# Recognition of a CopY family regulator by a nanobody

The target is a CopY family transcriptional regulator from Eubacteriales, or possibly one domain of it. Its binding site joins a loop to a neighboring pair of strands, with helices at the margins.

Target sequence: MGNNDNIKRLPDAELEIMKELWAAGEPLTRPQLEQRLARKSWTSTTLLALLARLESKGFVSRQKQGKGYLYAAAVTRQEYLPVESRSALGRMFGGSARNLVAALAETHALSDTDIDELAAYLEQLRRKG

Starting nanobody, 122 residues: QVQLVESGGGLVQAGGSLRLSCAASGLTISTYTLGWFRQAPGKEREFVAAIYRKGLTLYADSVKGRFTISRDNSKNTQYLQMNSLKPEDTAVYYCAASETAASDIESRYKYWGQGTQVTVSS

Predicted structure:
């Protein structure tokens, strides 16, 4: 899993599991995952099916410990984020980064600090080529 | 330049103990999953132990109860305490660091040490 071009966008349910695994920073048991995802009201069978799909896609590693299993993210959040970002930009903003920023600005989702940080980063990118 | 350097290997009699160290430079170990692997002659490299960012540890069944992984973030060093050693523990031991919590997936470890030989005589 070193090549980000091989990483595919996940259905929402699978992404919810990945978000919990990334936040944990360590492997979790199925009961621990169930507790973290309690708002979803998924059955154990549903959670196990989603984990199996994630395992088959290479996103989750199942590790045996004693009589049970631990589940861990095998793809980092940083490796996955470009996939989501490209999809959102293309689907909702016609590939226009300006339109994305404009939409955020209209909803007051960009603080003055955010604007300063973005401007500085864009200047760095321009100077590095 | 990231570098992991193992030390503390050697020859020991069965039932004895060794403590392996793995000093890191060029990375901050507190943000990584840290692991140990070993490879006996003619065998595939196998998972031994891992310690995660939040302190949870995981061990291969063959070493559970005998080996203890730990780290000292202030010294940027991880350790493997090996007690009650058996001849079947004879191997080259490698430390490694991963950005993921998938500690048993060898390909997810980005940085590796050169290995240190541990030989357990009967």
């Amino acid at each position: 899993m070193g090549n980000n071009d091989n990483i595919k966008r996940l259905p929402d349910a699978e992404l919810e599991i990945m978000k919990e695994l990334w936040a944990a920073g360590e492997p979790l048991t199925r009961p621990q995952l169930e507790q973290r995802l309690a708002r979803k009201s998924w059955t154990s069978t549903t959670l196990l099916a989603l984990l199996a799909r994630l395992e088959s896609k290479g996103f989750v590693s199942r590790q045996k410990q004693g009589k049970g299993y631990l589940y861990a993210a095998a793809v980092t959040r940083q490796e996955y984020l470009p996939v989501e970002s490209r999809s959102a930009l293309g689907r909702m903003f016609g590939g226009s980064a300006r339109n994305l920023v404009a939409a955020l600005a209209e909803t007051h989702a960009l603080s003055d600090t955010d604007i300063d940080e973005l401007a500085a980063y864009l200047e760095q990118l321009r100077r590095k080529g | 330049q990231v570098q992991l350097v193992e030390s503390g290997g050697g020859l020991v009699q069965a039932g004895g103990s060794l403590r392996l160290s793995c000093a890191a430079s060029g990375l901050t170990i507190s943000t990584y999953t840290l692991g140990w692997f070993r490879q006996a002659p003619g065998k595939e490299r196998e998972f031994v132990a891992a310690i995660y960012r939040k302190g949870l540890t995981l061990y291969a069944d063959s070493v559970k109860g005998r080996f203890t992984i730990s780290r000292d973030n202030s010294k940027n060093t991880q350790y493997l305490q090996m007690n009650s050693l058996k001849p079947e523990d004879t191997a080259v031991y490698y430390c490694a660091a991963s950005e993921t919590a998938a500690s048993d997936i060898e390909s997810r470890y980005k940085y590796w040490g050169q290995g240190t030989q541990v030989t357990v005589s009967s």

Numbering runs sequentially along each chain, without an antibody scheme. The target's loop spans A24 to P27, its strands carry S61 to Q65 and L70 to A73, and A74, T76 and E79 follow. The binder approaches with CDR2 and CDR3. Structures and effects on binding are all computed predictions, not measurements.

## 1. S103->Q

The binder's S103, in CDR3, hydrogen-bonds to the target's Q63. The binder bearing S103->Q is predicted to stick far worse than the starting design. No reliable pose emerges, and the edit is dropped. Glutamine can also hydrogen-bond, but may be too long for this spot.

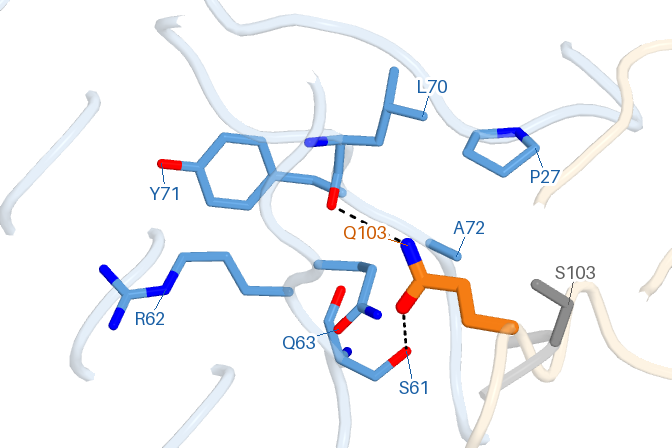
S103->Q near the target's S61, Q63 and A72, with the old side chain gray, the new one orange and target residues blue. Each close-up shows one of several predicted models, with close polar atoms joined by dashes; a bond that most other predictions lack is treated as absent in the text.

## 2. L56->P

L56, in CDR2, only grazes the target's E26 and P27. Once L56->P is introduced, the modelled interaction weakens sharply and the binder has no dependable placement. So little contact is at stake that proline's backbone restrictions are the likelier cause. Leucine stays.

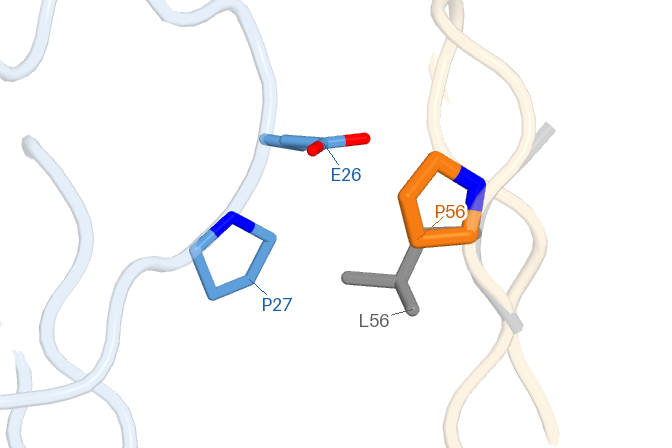
L56->P, laid onto the earlier design's pose, beside the target's E26 and P27.

## 3. E99->K

E99, in CDR3, brushes the target's T76. For the E99->K variant, predicted affinity declines steeply, with no convincing complex. That faint contact does not explain the loss, though reversing the charge might unsettle CDR3 itself. The starting design is kept.

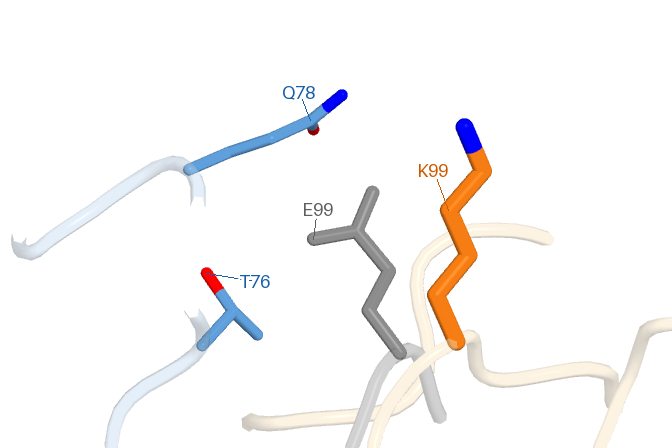
E99->K near the target's T76 and Q78.

## 4. A101->N

A101, in CDR3, rests against the target's E26 and P27. With A101->N engineered in, the target is expected to find the binder a tighter partner, and this becomes the best design so far.

Asparagine keeps the packing and hydrogen-bonds to the target's A24 backbone. The binder's K54 gives up its own bond there and packs on the target's G25. A short polar side chain probably suits the loop's exposed backbone.

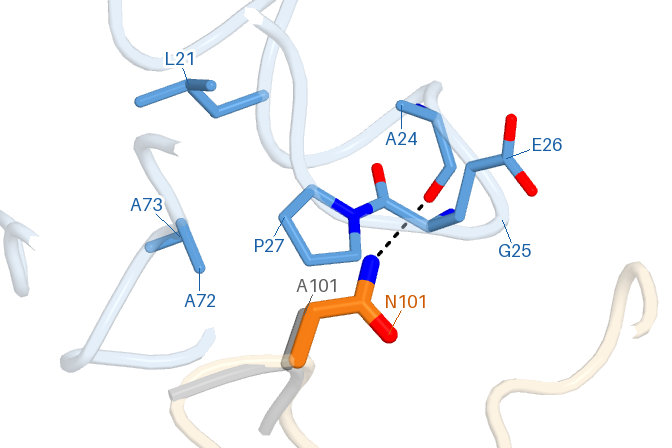
A101->N against the target's A24 to P27 loop.

## 5. D104->Y

D104, in CDR3, hydrogen-bonds to the target's S61 and Q63 and packs on Q63. After D104->Y, the binder is predicted to bind more loosely than the best design so far, so the edit is discarded.

Tyrosine lies along the target's S61, R62 and Q63 and bonds to the R62 backbone. These contacts apparently fail to repay the loss of aspartate's hydrogen bonds.

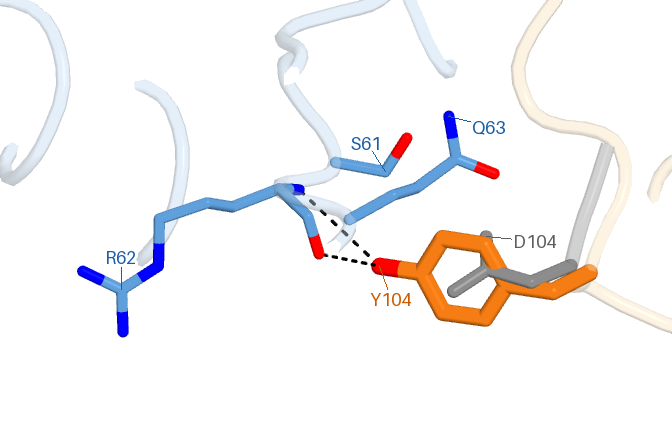
D104->Y beside the target's S61, R62 and Q63.

## 6. A102->P

A102, in CDR3, packs on the target's A74. For A102->P, the computed verdict is strongly unfavorable, and no trustworthy pose is found. Proline's ring may crowd this position or bend the loop out of shape. Alanine is retained.

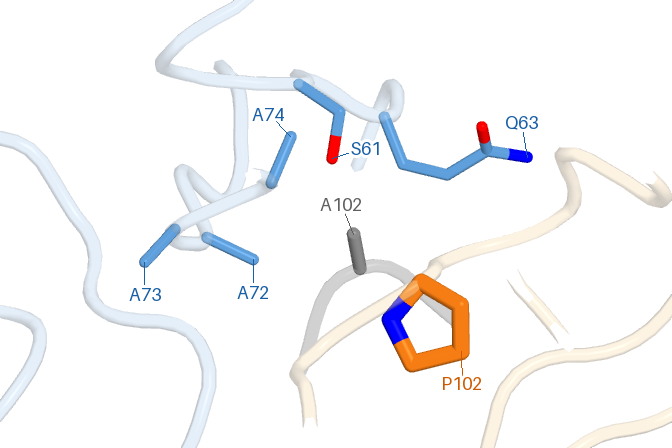
A102->P near the target's A72, A73 and A74.

## 7. S107->F

S107, in CDR3, has no lasting contact with the target. The binder bearing S107->F is predicted to stick far worse than the best design so far, and its position becomes uncertain. No lost contact accounts for this, although a bulky ring could disturb CDR3's fold. The edit is dropped.

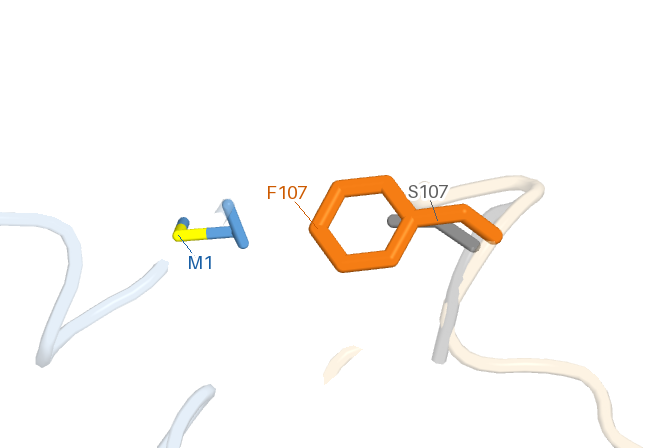
S107->F with the target's M1.

## 8. K54->R

K54, in CDR2, packs on the target's G25 and E26, close to the like-charged R36. Once K54->R is introduced, the modelled interaction persists essentially unaltered. Arginine repeats both the packing and the proximity to R36, as might be expected of another long, positive side chain. Lysine stays.

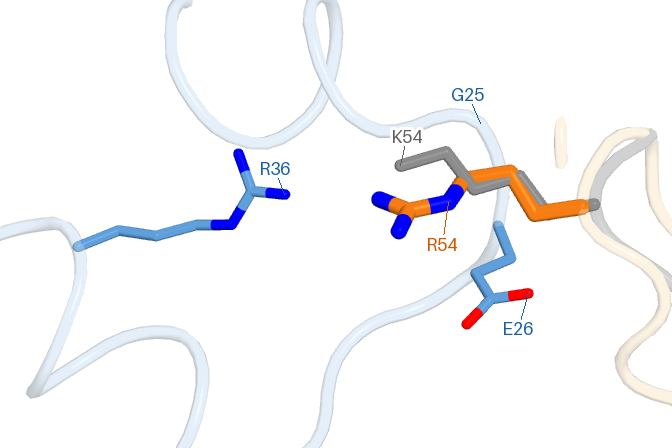
K54->R among the target's G25, E26 and R36.

## 9. Y52->A

Y52, in CDR2, packs on the target's E26 and P27 and, in the current design, hydrogen-bonds to its Q63. For the Y52->A variant, predicted affinity falls steeply and no credible pose remains. The ring probably provides a broad support for the target's loop that a methyl group cannot replace. Tyrosine is kept.

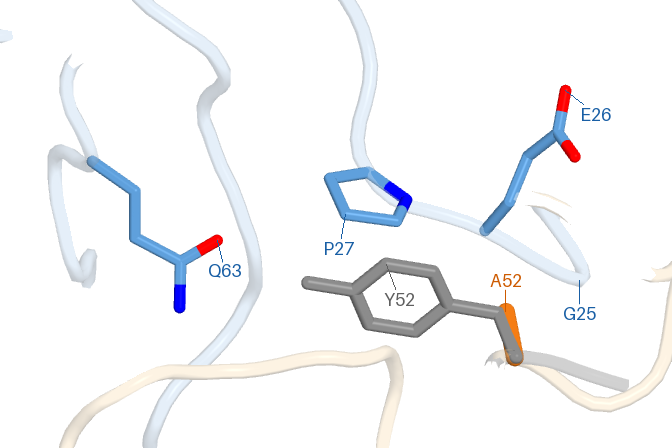
Y52->A, laid onto the earlier design's pose, near the target's E26, P27 and Q63.

## 10. D104->W

The binder's D104 still hydrogen-bonds to the target's S61 and Q63 and packs on Q63. With D104->W engineered in, the target is expected to find the binder a much tighter partner. This is now the best design so far.

Tryptophan keeps a hydrogen bond to S61 and spreads across the target's P27, S61, R62, Q63, L70 and A72. The binder's K54 gains a backbone-to-backbone bond with the target's G25, while the binder's L58 and A102 stop packing on Q63 and A74, respectively. The fused rings seem to succeed by reaching a nonpolar patch that tyrosine missed.

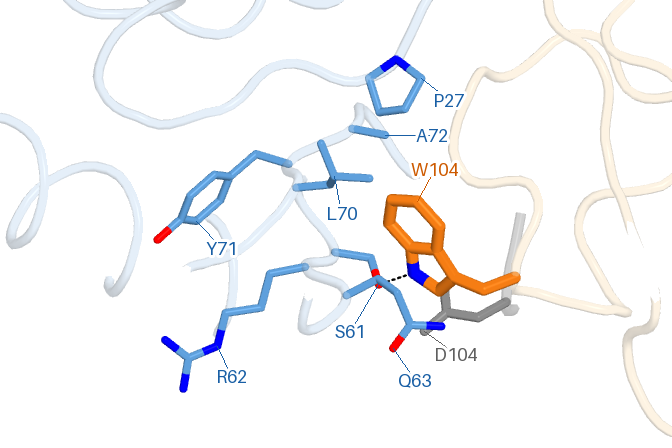
D104->W against the target's P27, S61, R62, Q63, L70 and A72.

## 11. L56->S

The binder's L56 now packs on the target's E26. After L56->S, the binder is predicted to bind more tightly, and the edit joins the best design so far.

Serine hydrogen-bonds to E26. A hydroxyl is plausibly a better neighbor for a carboxylate than leucine's hydrocarbon, and it imposes none of proline's backbone constraints.

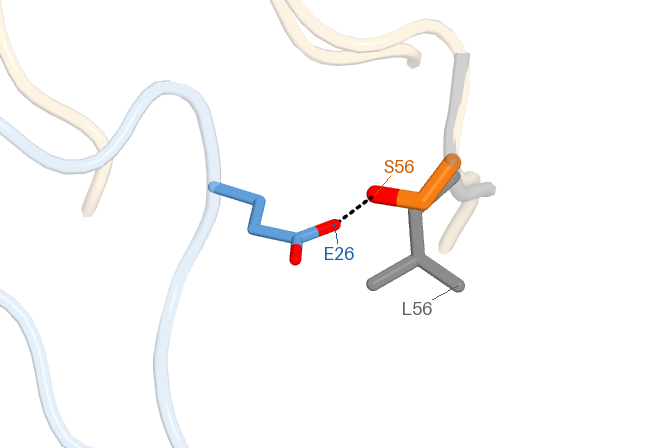
L56->S beside the target's E26.

## 12. R108->H

R108, in CDR3, packs on the target's A74, hydrogen-bonds to its backbone and forms a salt bridge with the target's E79. For R108->H, the computed verdict is unfavorable, so arginine stays.

Histidine preserves both contacts with A74 but loses the salt bridge. Its shorter reach and largely neutral ring are the likely reasons.

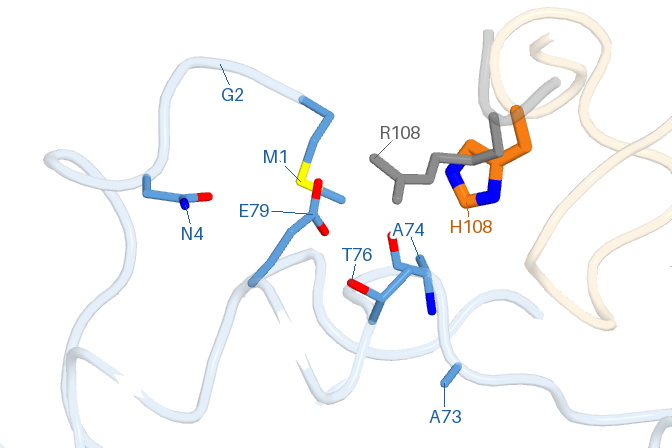
R108->H near the target's A74, T76 and E79.

## 13. N101->I

The binder's N101 now hydrogen-bonds to the target's E26 backbone and packs on E26 and P27. The binder bearing N101->I is predicted to stick far worse than the best design so far and is set aside.

Isoleucine packs more widely, on the target's G25, E26, P27 and A72, but its side chain cannot hydrogen-bond. The binder's R53 and K54 also lose their backbone bonds to G25. New contacts from its K54 to the target's A24 backbone and from its T100 to T76 do not compensate. Branched bulk probably pries CDR2 away from G25.

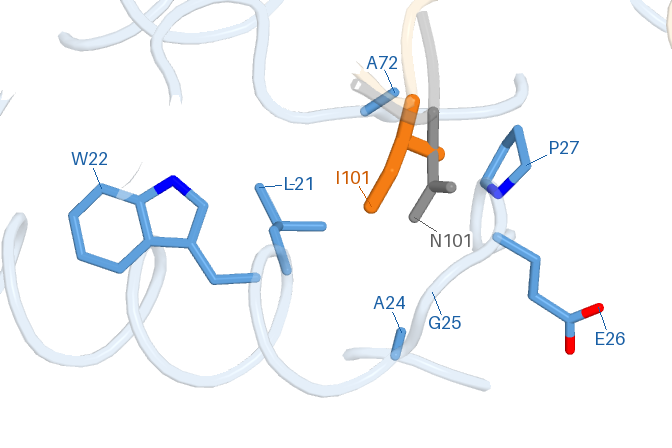
N101->I near the target's G25, E26, P27 and A72.

## 14. N101->D

The binder's N101 again starts with its packing on the target's E26 and P27 and its bond to the E26 backbone. Once N101->D is introduced, the modelled interaction is about as strong as before, and asparagine is retained.

Aspartate bonds to the backbone of G25 and E26 and packs from G25 to P27. Compact shape and hydrogen bonding appear to matter more here than charge.

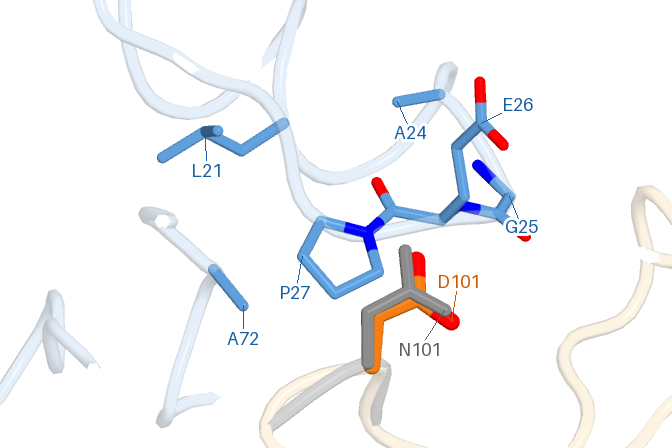
N101->D against the target's G25, E26 and P27.

## 15. Y52->L

The binder's Y52 packs on the target's E26 and P27. For the Y52->L variant, predicted affinity declines sharply, and the edit is discarded.

Leucine touches only E26, and the pose shifts. The binder's R53 and K54 lose their backbone bonds to the target's G25, while the binder's L58 moves onto P27 and its D61 meets the target's Q65 and G66. Together with the alanine result, this suggests that the flat ring sets CDR2's alignment.

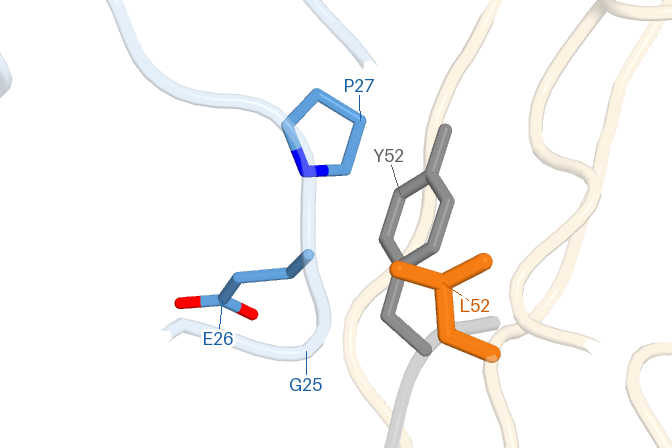
Y52->L beside the target's G25, E26 and P27.

## 16. A102->L

The binder's A102 now only skims the target's A72 and A73. With A102->L engineered in, the target is expected to find the binder a much looser partner, so alanine stays.

Leucine packs on the target's S61, A72 and A74, but the binder's I105 loses its contact with S61. As with proline, a larger side chain may crowd a closely fitted part of CDR3.

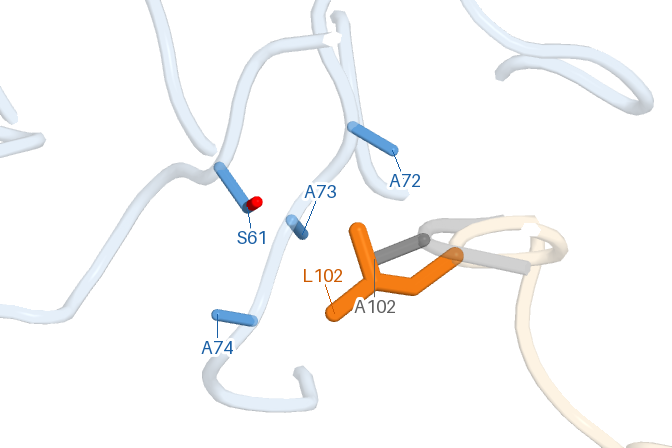
A102->L among the target's S61, A72, A73 and A74.

## 17. W104->Y

The binder's W104 covers the target's P27, S61 to Q63, L70 and A72, and hydrogen-bonds to S61. After W104->Y, the binder is predicted to bind far more loosely, and tryptophan is kept.

Tyrosine bonds to S61 and the R62 backbone and packs on Q63, while the binder's A102 regains the target's A74. Packing on P27, L70 and A72 disappears, supporting the inference that tryptophan's advantage lies in covering them.

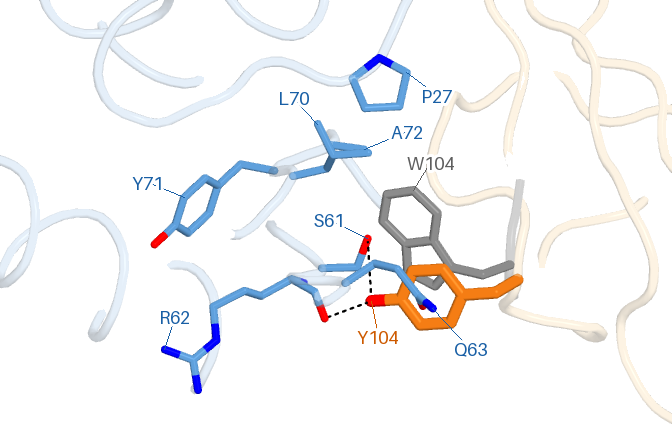
W104->Y near the target's P27, S61, R62, Q63, L70 and A72.

## 18. R53->S

R53, in CDR2, packs on the target's G25 and shares a backbone-to-backbone hydrogen bond with it. For R53->S, the computed verdict is neutral, and the edit is not carried forward.

Serine preserves that bond and adds its own to the G25 backbone. The binder's N101 gains packing on G25, while its L58 leaves the target's L70. This position probably works mainly through its backbone.

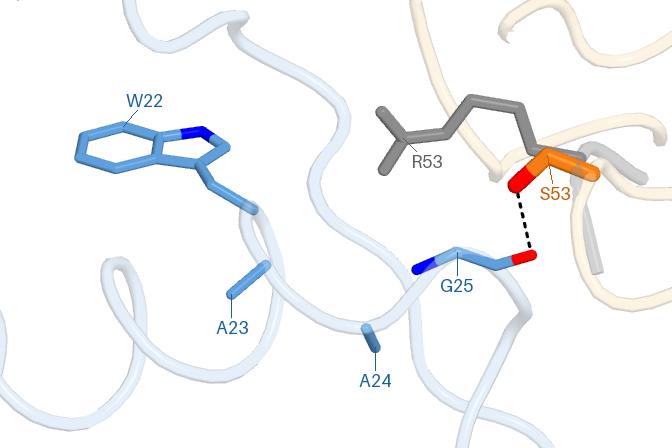
R53->S beside the target's A23, A24 and G25.

## What the target wants from a binder

The best design overall comes from round 11 and carries L56->S + A101->N + D104->W. It has a confidently modelled interface and is predicted to bind far better than the start.

Final sequence: QVQLVESGGGLVQAGGSLRLSCAASGLTISTYTLGWFRQAPGKEREFVAAIYRKGSTLYADSVKGRFTISRDNSKNTQYLQMNSLKPEDTAVYYCAASETNASWIESRYKYWGQGTQVTVSS

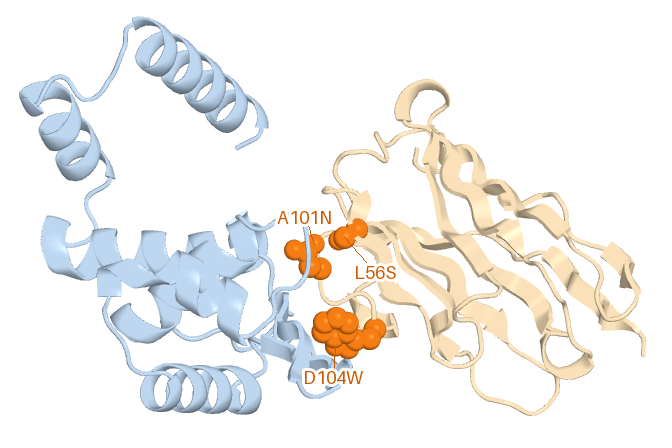
The final complex, with the target pale blue, the binder pale orange and side chains that differ from the start as orange spheres.

The predictions favor a polar grip on the target's G25 to P27 loop. On the binder, this means tyrosine at 52 against E26 and P27, serine at 56 for E26, and asparagine or aspartate at 101 for the loop's backbone. Positions 53 and 54 bond to G25 through their own backbones, and tolerate serine and arginine, respectively.

On the strands, the predictions favor tryptophan at binder position 104, broad enough to span the target's P27, L70 and A72 while bonding to S61. The binder's L58 and I105 add packing, though neither is tested. Arginine is preferred at 108, where it reaches the target's E79.

The predictions disfavor smaller side chains at binder position 52, proline at 56 or 102, isoleucine at 101, tyrosine at 104 and a positive charge at 99. They also favor keeping 102, 103 and 107 small. Extra contact alone is a poor guide, since it can come at the cost of the contacts that appear to hold the binder in place.